# Mutating a minibinder against inositol phosphatase

Target, a Streptomyces inositol phosphatase: MPPSSVCSLSAGFSPSTTHAGRVPAGLVPAEGNVNHLHALPEWAVTVTLVRDNQPVLTAVHLPLTGQTCTALAGAGARLDGRPLHVSQAADLGLSLVATSRARPDEDEKTVRRIGSSVTAMLLDALVVRTSVPATLHLLDVAAGRTDAFRQFAGARTDLLPGALLVAEAGGRISDTEGRPWTPQSKSFLAAAPGVHTAAVTTLSR

Starting binder: MDREKRFIPLPSKGEVFRLKRLLDGPGGDVFIVFRSDSGKTEFVLSAFAPDPEEYEENMKKMFELLEYVLDLERRR

The predicted pose of the binder on its target:
């Protein structure tokens, strides 16, 4: 009987056997790739286990600092083993908020929506930060360093790690209209609980 | 890469995972998605490698992170 089609992928993925073109030519898996190409420090390596369309485990590694963040559904978020908690912000007017664009080829309507949201946040929040990638902004929310993050247009793969990190750090996850977020949602908001409702109101204008 | 060599063993013994997508994400990012035959379980991975030496180093880190995630999942 031939061997099962379940061959040992770990033998083919072993670090000791991976040098001989085990990954297709031209594959450059990364988050924050454009930043690394320009010698900016905001890039990361991530792994997320998804079960029934929900992230259940994630690890995010920051090669330049050596830090590793993890989140396990129902067991919290951690940075190098220490628990993470979102901020206790209660006033959006004193809050640090972040935004990103989802794609380099975003259509003009979405780009203009992003611009309107920055204007709205500049009127209502203390500081607006705009950059990529989403996962590093979401790490900052999960760690309580910033208070909210918003993204228009769905980008399922780049939001999965951060969605779990923020949720397990006690944050609120939704679309920008305050509805429950799923990986298929067309917008994303993560925030400390005390400012989430205010952020939804601001983003609805 | 040989398609049969693209499977990753997962905590559920005997479950087969196949490379389903190489996705070009936000900011030019690349994601690797492995999905079980049932479609209910996925690994979504990212790593960065702009040149050959960084490529191997970052792939090693990605596999170390994958093994770490698998170990955490097993302990649940």
């Amino acid at each position: 009987m031939p061997p099962s089609s379940v061959c040992s992928l770990s033998a083919g993925f072993s670090p000791s056997t991976t040098h001989a073109g085990r990954v297709p030519a031209g594959l450059v898996p990364a988050e924050g790739n454009v930043n690394h190409l320009h010698a900016l420090p905001e890039w990361a390596v991530t792994v997320t286990l998804v079960r029934d369309n929900q992230p259940v485990l994630t690890a995010v590694h920051l090669p330049l600092t050596g830090q590793t963040c993890t989140a396990l559904a129902g067991a919290g978020a951690r940075l190098d083993g220490r628990p993470l908690h979102v901020s206790q912000a209660a006033d959006l007017g004193l809050s640090l908020v972040a935004t990103s664009r989802a794609r380099p080829d975003e259509d003009e309507k979405t780009v203009r929506r992003i611009g309107s949201s920055v204007t709205a946040m500049l009127l209502d929040a203390l500081v607006v930060r705009t950059s990529v990638p989403a996962t590093l902004h979401l790490l900052d929310v999960a760690a309580g360093r910033t208070d909210a993050f918003r993204q228009f247009a769905g980008a399922r793969t780049d939001l999965l790690p951060g969605a779990l990190l923020v949720a397990e750090a006690g944050g609120r996850i939704s679309d920008t209209e305050g509805r429950p977020w799923t990986p298929q949602s067309k917008s994303f908001l993560a925030a400390a609980p005390g400012v989430h409702t205010a952020a939804v109101t601001t983003l609805s204008r | 890469m040989d398609r049969e060599k693209r499977f990753i063993p997962l905590p559920s013994k005997g479950e087969v995972f196949r490379l389903k997508r190489l996705l070009d994400g936000p900011g030019g990012d690349v994601f690797i998605v492995f999905r079980s035959d049932s479609g209910k379980t996925e690994f979504v991975l990212s790593a960065f490698a702009p040149d050959p030496e960084e490529y191997e180093e970052n792939m090693k880190k990605m596999f170390e992170l994958l093994e770490y995630v698998l170990d955490l999942e097993r302990r649940r």

All structures and binding changes here are computed predictions, not measurements.

## Helix 2 and the binder's sheet

Would mutating E to K at position 54 improve our starting hit?

Prediction: Yes, a large improvement. In helix 2, E54 hydrogen-bonds to and rests against target H36, whereas K54 has no steady partner. The binder shifts, and its F48 gains a backbone hydrogen bond with target A44 and packing against target T46 and D158. The benefit may come from this reseating, despite contacts lost elsewhere. This mutant becomes the current lead.

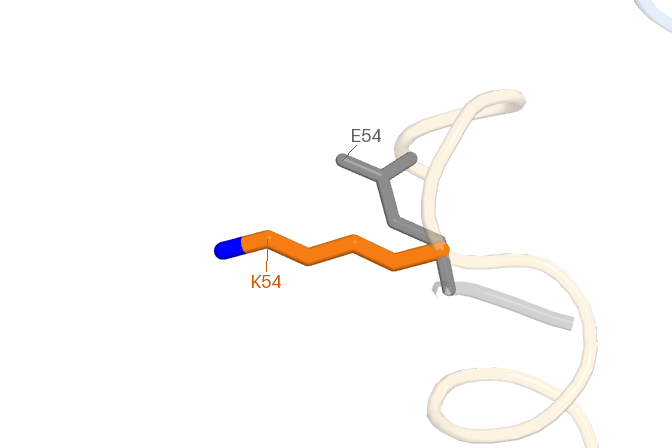
E to K at position 54, with the old side chain (gray) overlaid on the new (orange) and no target residue (blue in other close-ups) near enough to draw. Dashes in these pictures mark polar contacts in a single prediction; a bond that most other predictions lack is treated as absent in the text.

Is the binder expected to bind better with D to Y at position 29?

Prediction: No, worse. D29, in strand 3, only grazes target N33. The tyrosine leans on target P29, but the pose shifts and binder F48 leaves target T46 and D158. The new contact apparently does not repay the losses.

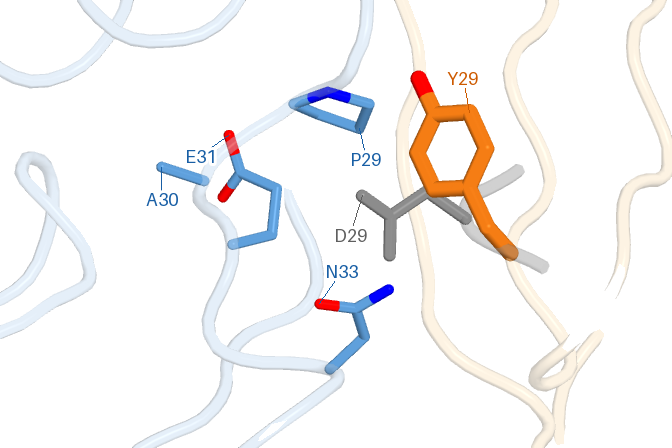
D to Y at position 29, beside target P29, A30, E31 and N33.

Give a verdict on T to N at position 41: is predicted binding tighter, looser or the same?

Prediction: Tighter. T41, in strand 4, just brushes target L49, V50 and R51. The asparagine hydrogen-bonds to that arginine, and binder Y55 settles against target S14. The small amide may have a suitable reach and shape for this spot. The mutation joins K54 in the current lead.

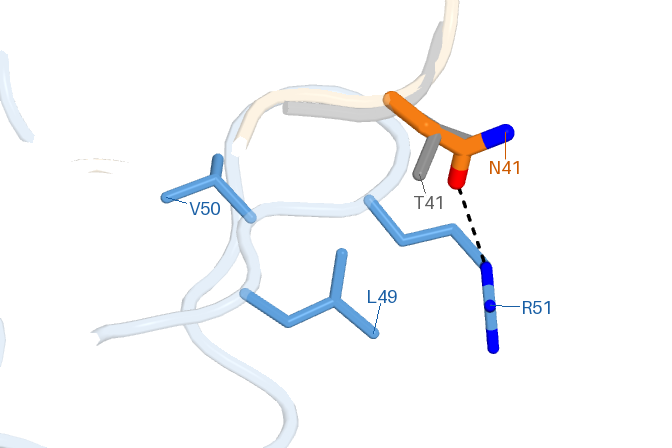
T to N at position 41, beside target L49, V50 and R51.

## Helix 1 and strands 2 to 4

Should we expect K to E at position 5 to keep, gain or lose binding?

Prediction: Likely to lose a great deal. K5, in helix 1, lightly touches target G12, and E5 has no lasting contact. Binder F34 leaves target F13, while binder F48 loses target A44 and D158. Reversing the charge may disturb the pose, but the local contacts do not explain so large a loss.

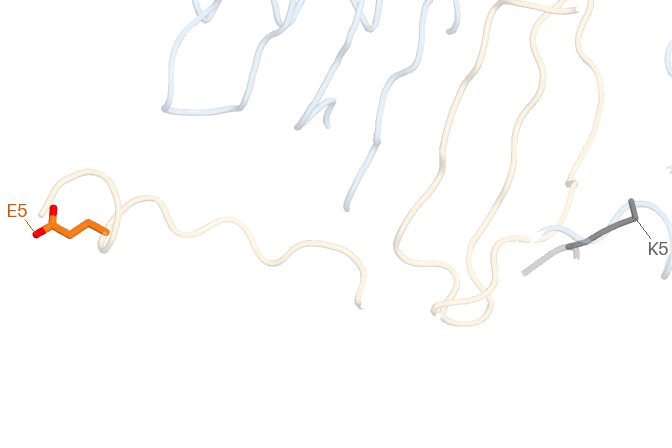
K to E at position 5, overlaid on the new pose, with no target residue close enough to show.

Would swapping the current lead for the mutant with G to A at position 28 improve our hit?

Prediction: No, a large setback. G28, in strand 3, has no steady target contact. The alanine scarcely reaches target P104, and the binder docks differently. Glycine allows backbone shapes that alanine disfavors, which may matter here.

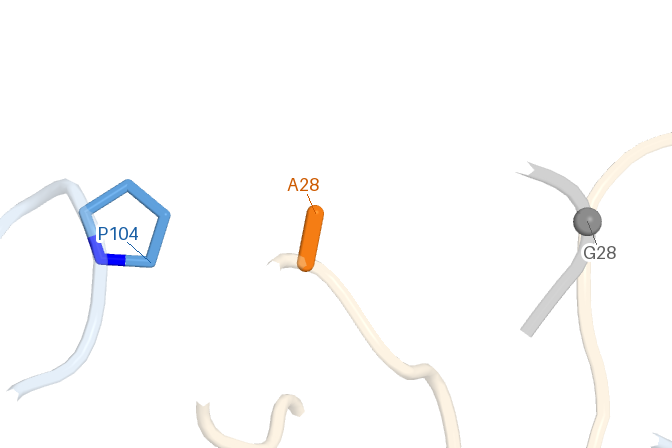
G to A at position 28, overlaid on the new pose, near target P104.

Does modelled binding get better with F to Y at position 43?

Prediction: No, much worse. Both rings lie against target L49 from strand 4, but the mutant adopts a different pose. The added hydroxyl may be poorly accommodated at this hydrophobic contact, since burying a polar group without a partner is costly.

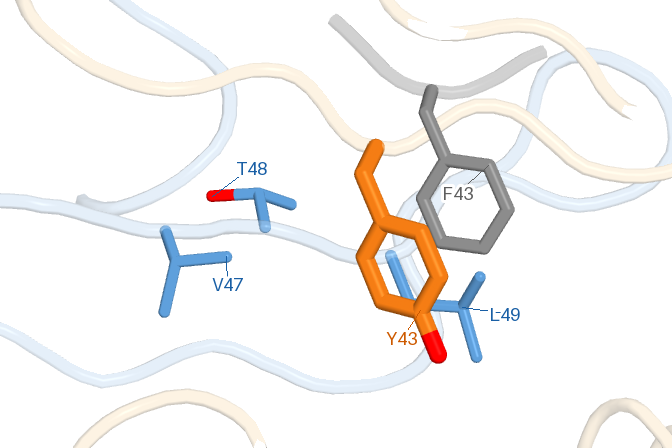
F to Y at position 43, beside target V47, T48 and L49.

What is the computed verdict on N to H at position 41: tighter, looser or the same?

Prediction: Far looser. Like N41, the histidine hydrogen-bonds to target R51, and it adds packing against target L49 and R51. Yet the binder takes up another pose, perhaps to fit the bulkier ring. That hydrogen bond alone therefore cannot explain the advantage of asparagine.

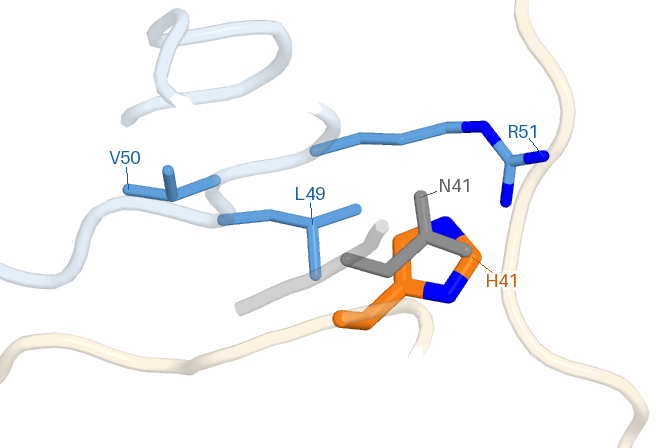
N to H at position 41, overlaid on the new pose, beside target L49, V50 and R51.

Is L to N at position 22 expected to keep, gain or lose binding?

Prediction: Likely to lose heavily. In the current lead, L22 of strand 2 sits against target F13. The asparagine holds no steady contact, and the docking changes. A polar amide is probably a poor substitute for leucine against an aromatic ring.

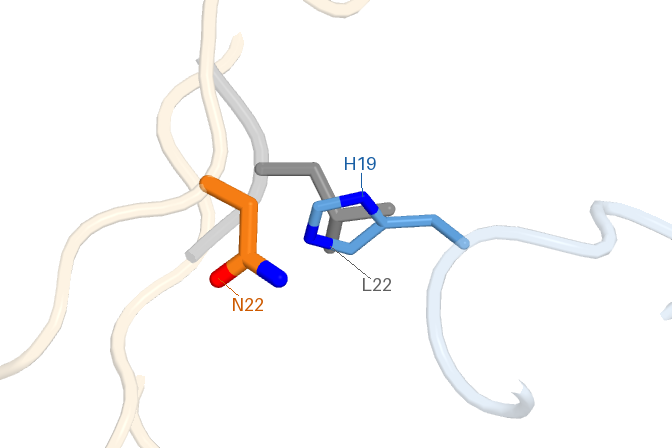
L to N at position 22, overlaid on the new pose, near target H19.

## Strands 1, 3 and 4

Would adopting P to R at position 11 improve our hit?

Prediction: Yes, an improvement. Neither residue steadily touches the target from this strand 1 position. As the pose shifts, binder K61 meets target V45, binder L19 and F34 leave target F13, and binder N41 loses its bond to target R51. Proline lacks a backbone NH, so replacing it may relax the strand, though the contacts give no clear reason. The current lead now carries R11, N41 and K54.

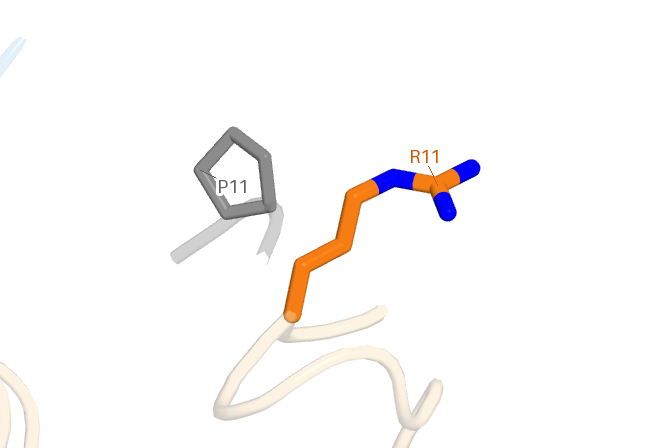
P to R at position 11, overlaid on the new pose, with no target residue in drawing range.

Is the binder predicted to bind better with A to L at position 47?

Prediction: No, about the same. A47, in strand 4, skims target A44 and V45, while leucine presses against target W43 and V45. Binder R6 also engages target F13 and S14. These gains may be offset as binder S46 loses a hydrogen bond to target T46 and binder K61 leaves target V45. The current lead stands.

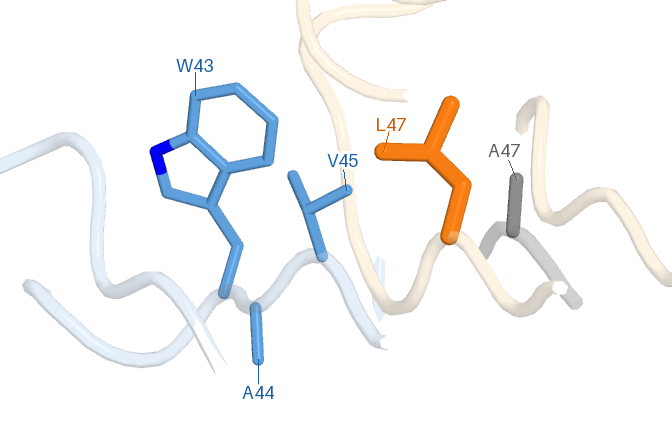
A to L at position 47, beside target W43, A44 and V45.

Give a verdict on F to W at position 34: is modelled binding tighter, looser or the same?

Prediction: Much looser. F34, in strand 3, now has no steady target contact, and neither does tryptophan. Some contacts form elsewhere, but binder K40 and F48 lose their backbone bonds to target D52 and A44. The larger ring may distort the sheet, undoing both ends of its pairing with the target.

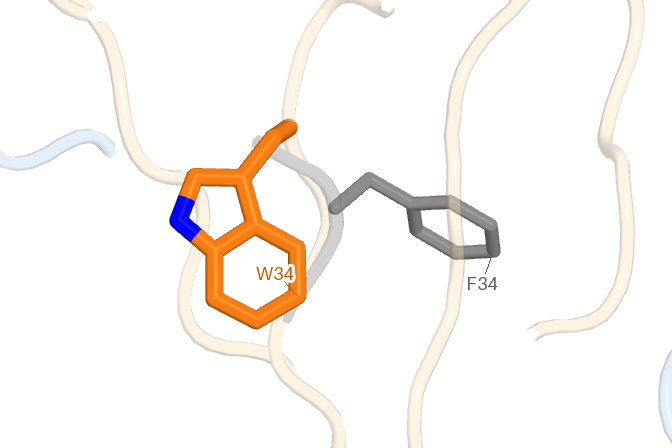
F to W at position 34, overlaid on the new pose, with no target residue near enough to appear.

Would you expect F to Y at position 48 to keep, gain or lose binding?

Prediction: Likely to keep it. The backbone bond to target A44 survives, and packing against target D158 becomes a hydrogen bond. Unlike at position 43, the tyrosine finds a polar partner, which may make the trade even. The current lead keeps F48.

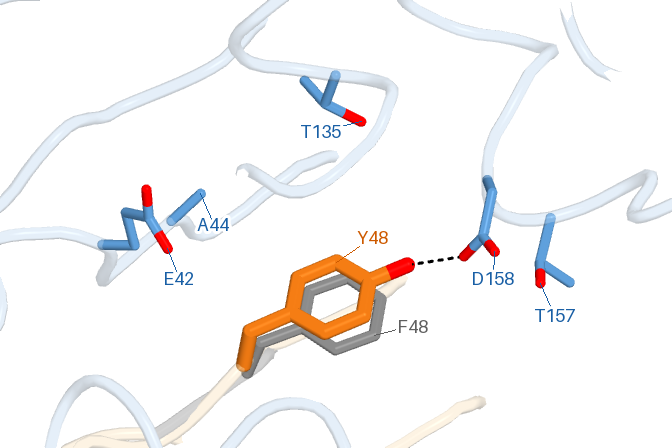
F to Y at position 48, among target E42, A44, T135, T157 and D158.

## Helix 2 and the loop after strand 1

Would switching to the mutant with E to Q at position 56 improve our hit?

Prediction: No, it is a lateral change. E56, in helix 2, only grazes target F13 and S14, and glutamine makes no lasting contact. The charge seems to matter little here, and the mutation is not kept.

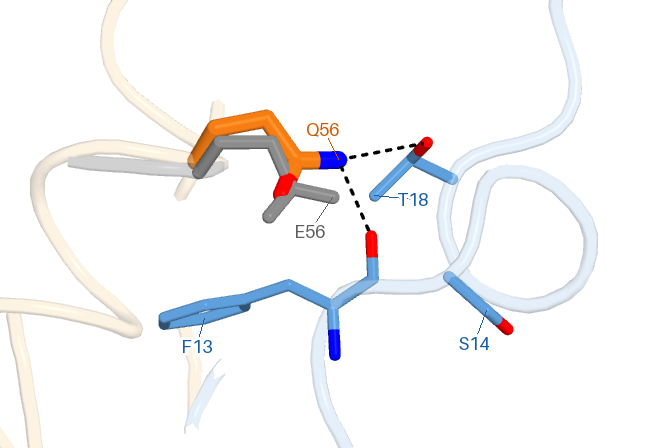
E to Q at position 56, overlaid on the new pose, near target F13, S14 and T18.

Does predicted binding get better with L to M at position 65?

Prediction: No, about the same. L65 nestles against target V45, T46, V47, A59 and H61. Methionine keeps all but target T46 and V47, while binder R6 picks up target F13 and S14 and binder K61 leaves target V45. Either hydrophobic side chain appears to suit this patch. L65 stays.

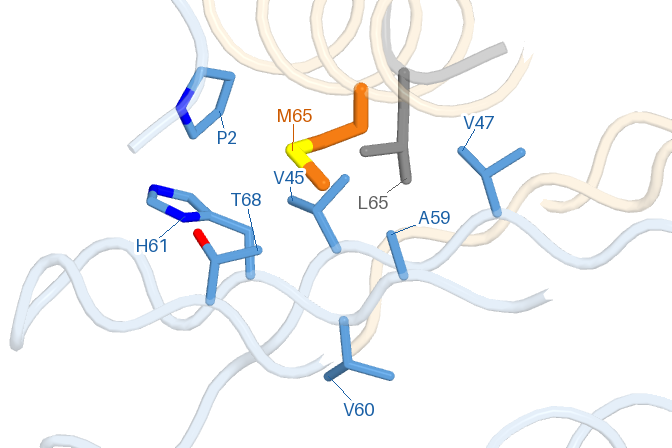
L to M at position 65, with target residues including V45, V47, A59 and H61.

What is the verdict on K to N at position 13: tighter, looser or unchanged predicted binding?

Prediction: Far looser. The binder's loop residue K13 brushes target R51, whereas asparagine has no steady partner. The shifted pose brings binder D29 near the like-charged target E31 and breaks the backbone bond between binder F48 and target A44. These indirect changes may explain the loss.

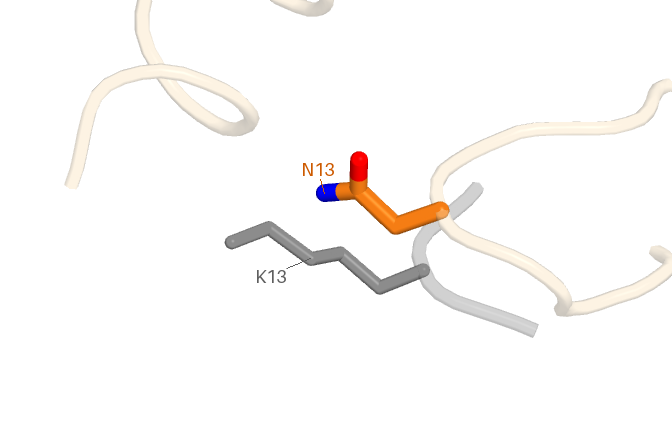
K to N at position 13, overlaid on the new pose, with no target residue close enough to draw.

## The whole interface

The best design combines E to K at position 54, T to N at position 41 and P to R at position 11. Its interface is confidently modelled, and it is predicted to bind far better than the start.

Final binder: MDREKRFIPLRSKGEVFRLKRLLDGPGGDVFIVFRSDSGKNEFVLSAFAPDPEKYEENMKKMFELLEYVLDLERRR

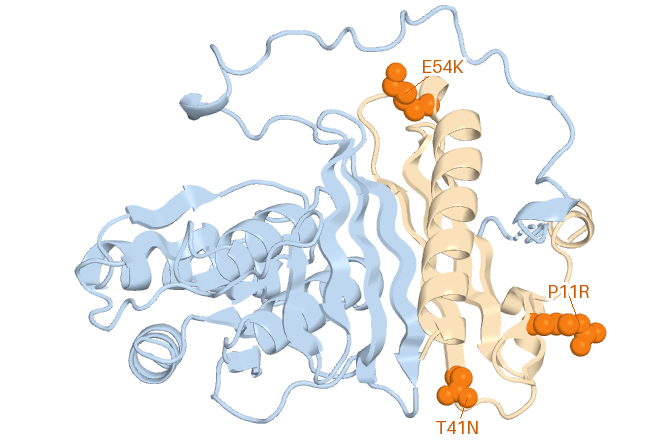
The final complex, with the target pale blue, the binder pale orange and the mutated side chains as orange spheres.

The predictions favor a binder that pairs a strand with the target's sheet. Binder K40, E42, V44, S46 and F48 form backbone hydrogen bonds with target D52, V50, T48, T46 and A44, respectively. Along this strand, asparagine is preferred at 41 and phenylalanine at 43, while 47 accepts alanine or leucine and 48 accepts phenylalanine or tyrosine.

The favored design also has a hydrophobic face on helix 2, where M62, L65, L66, Y68, V69 and L72 cover the target patch around V45, V47, L57 and A59. Binder M59 and F63 meet target F13, and binder K54 ends up against target W43. Salt bridges link the acidic binder residues E42 and E73 to target R156 and R51.

The predictions disfavor extra bulk at binder positions 28, 29 and 34, histidine at 41, added polarity at 22 and 43, and the replacements tried for K5 and K13. Several of these positions hardly touch the target, so judge a mutation by whether the whole pose and its strand pairing survive, as well as by its own contacts.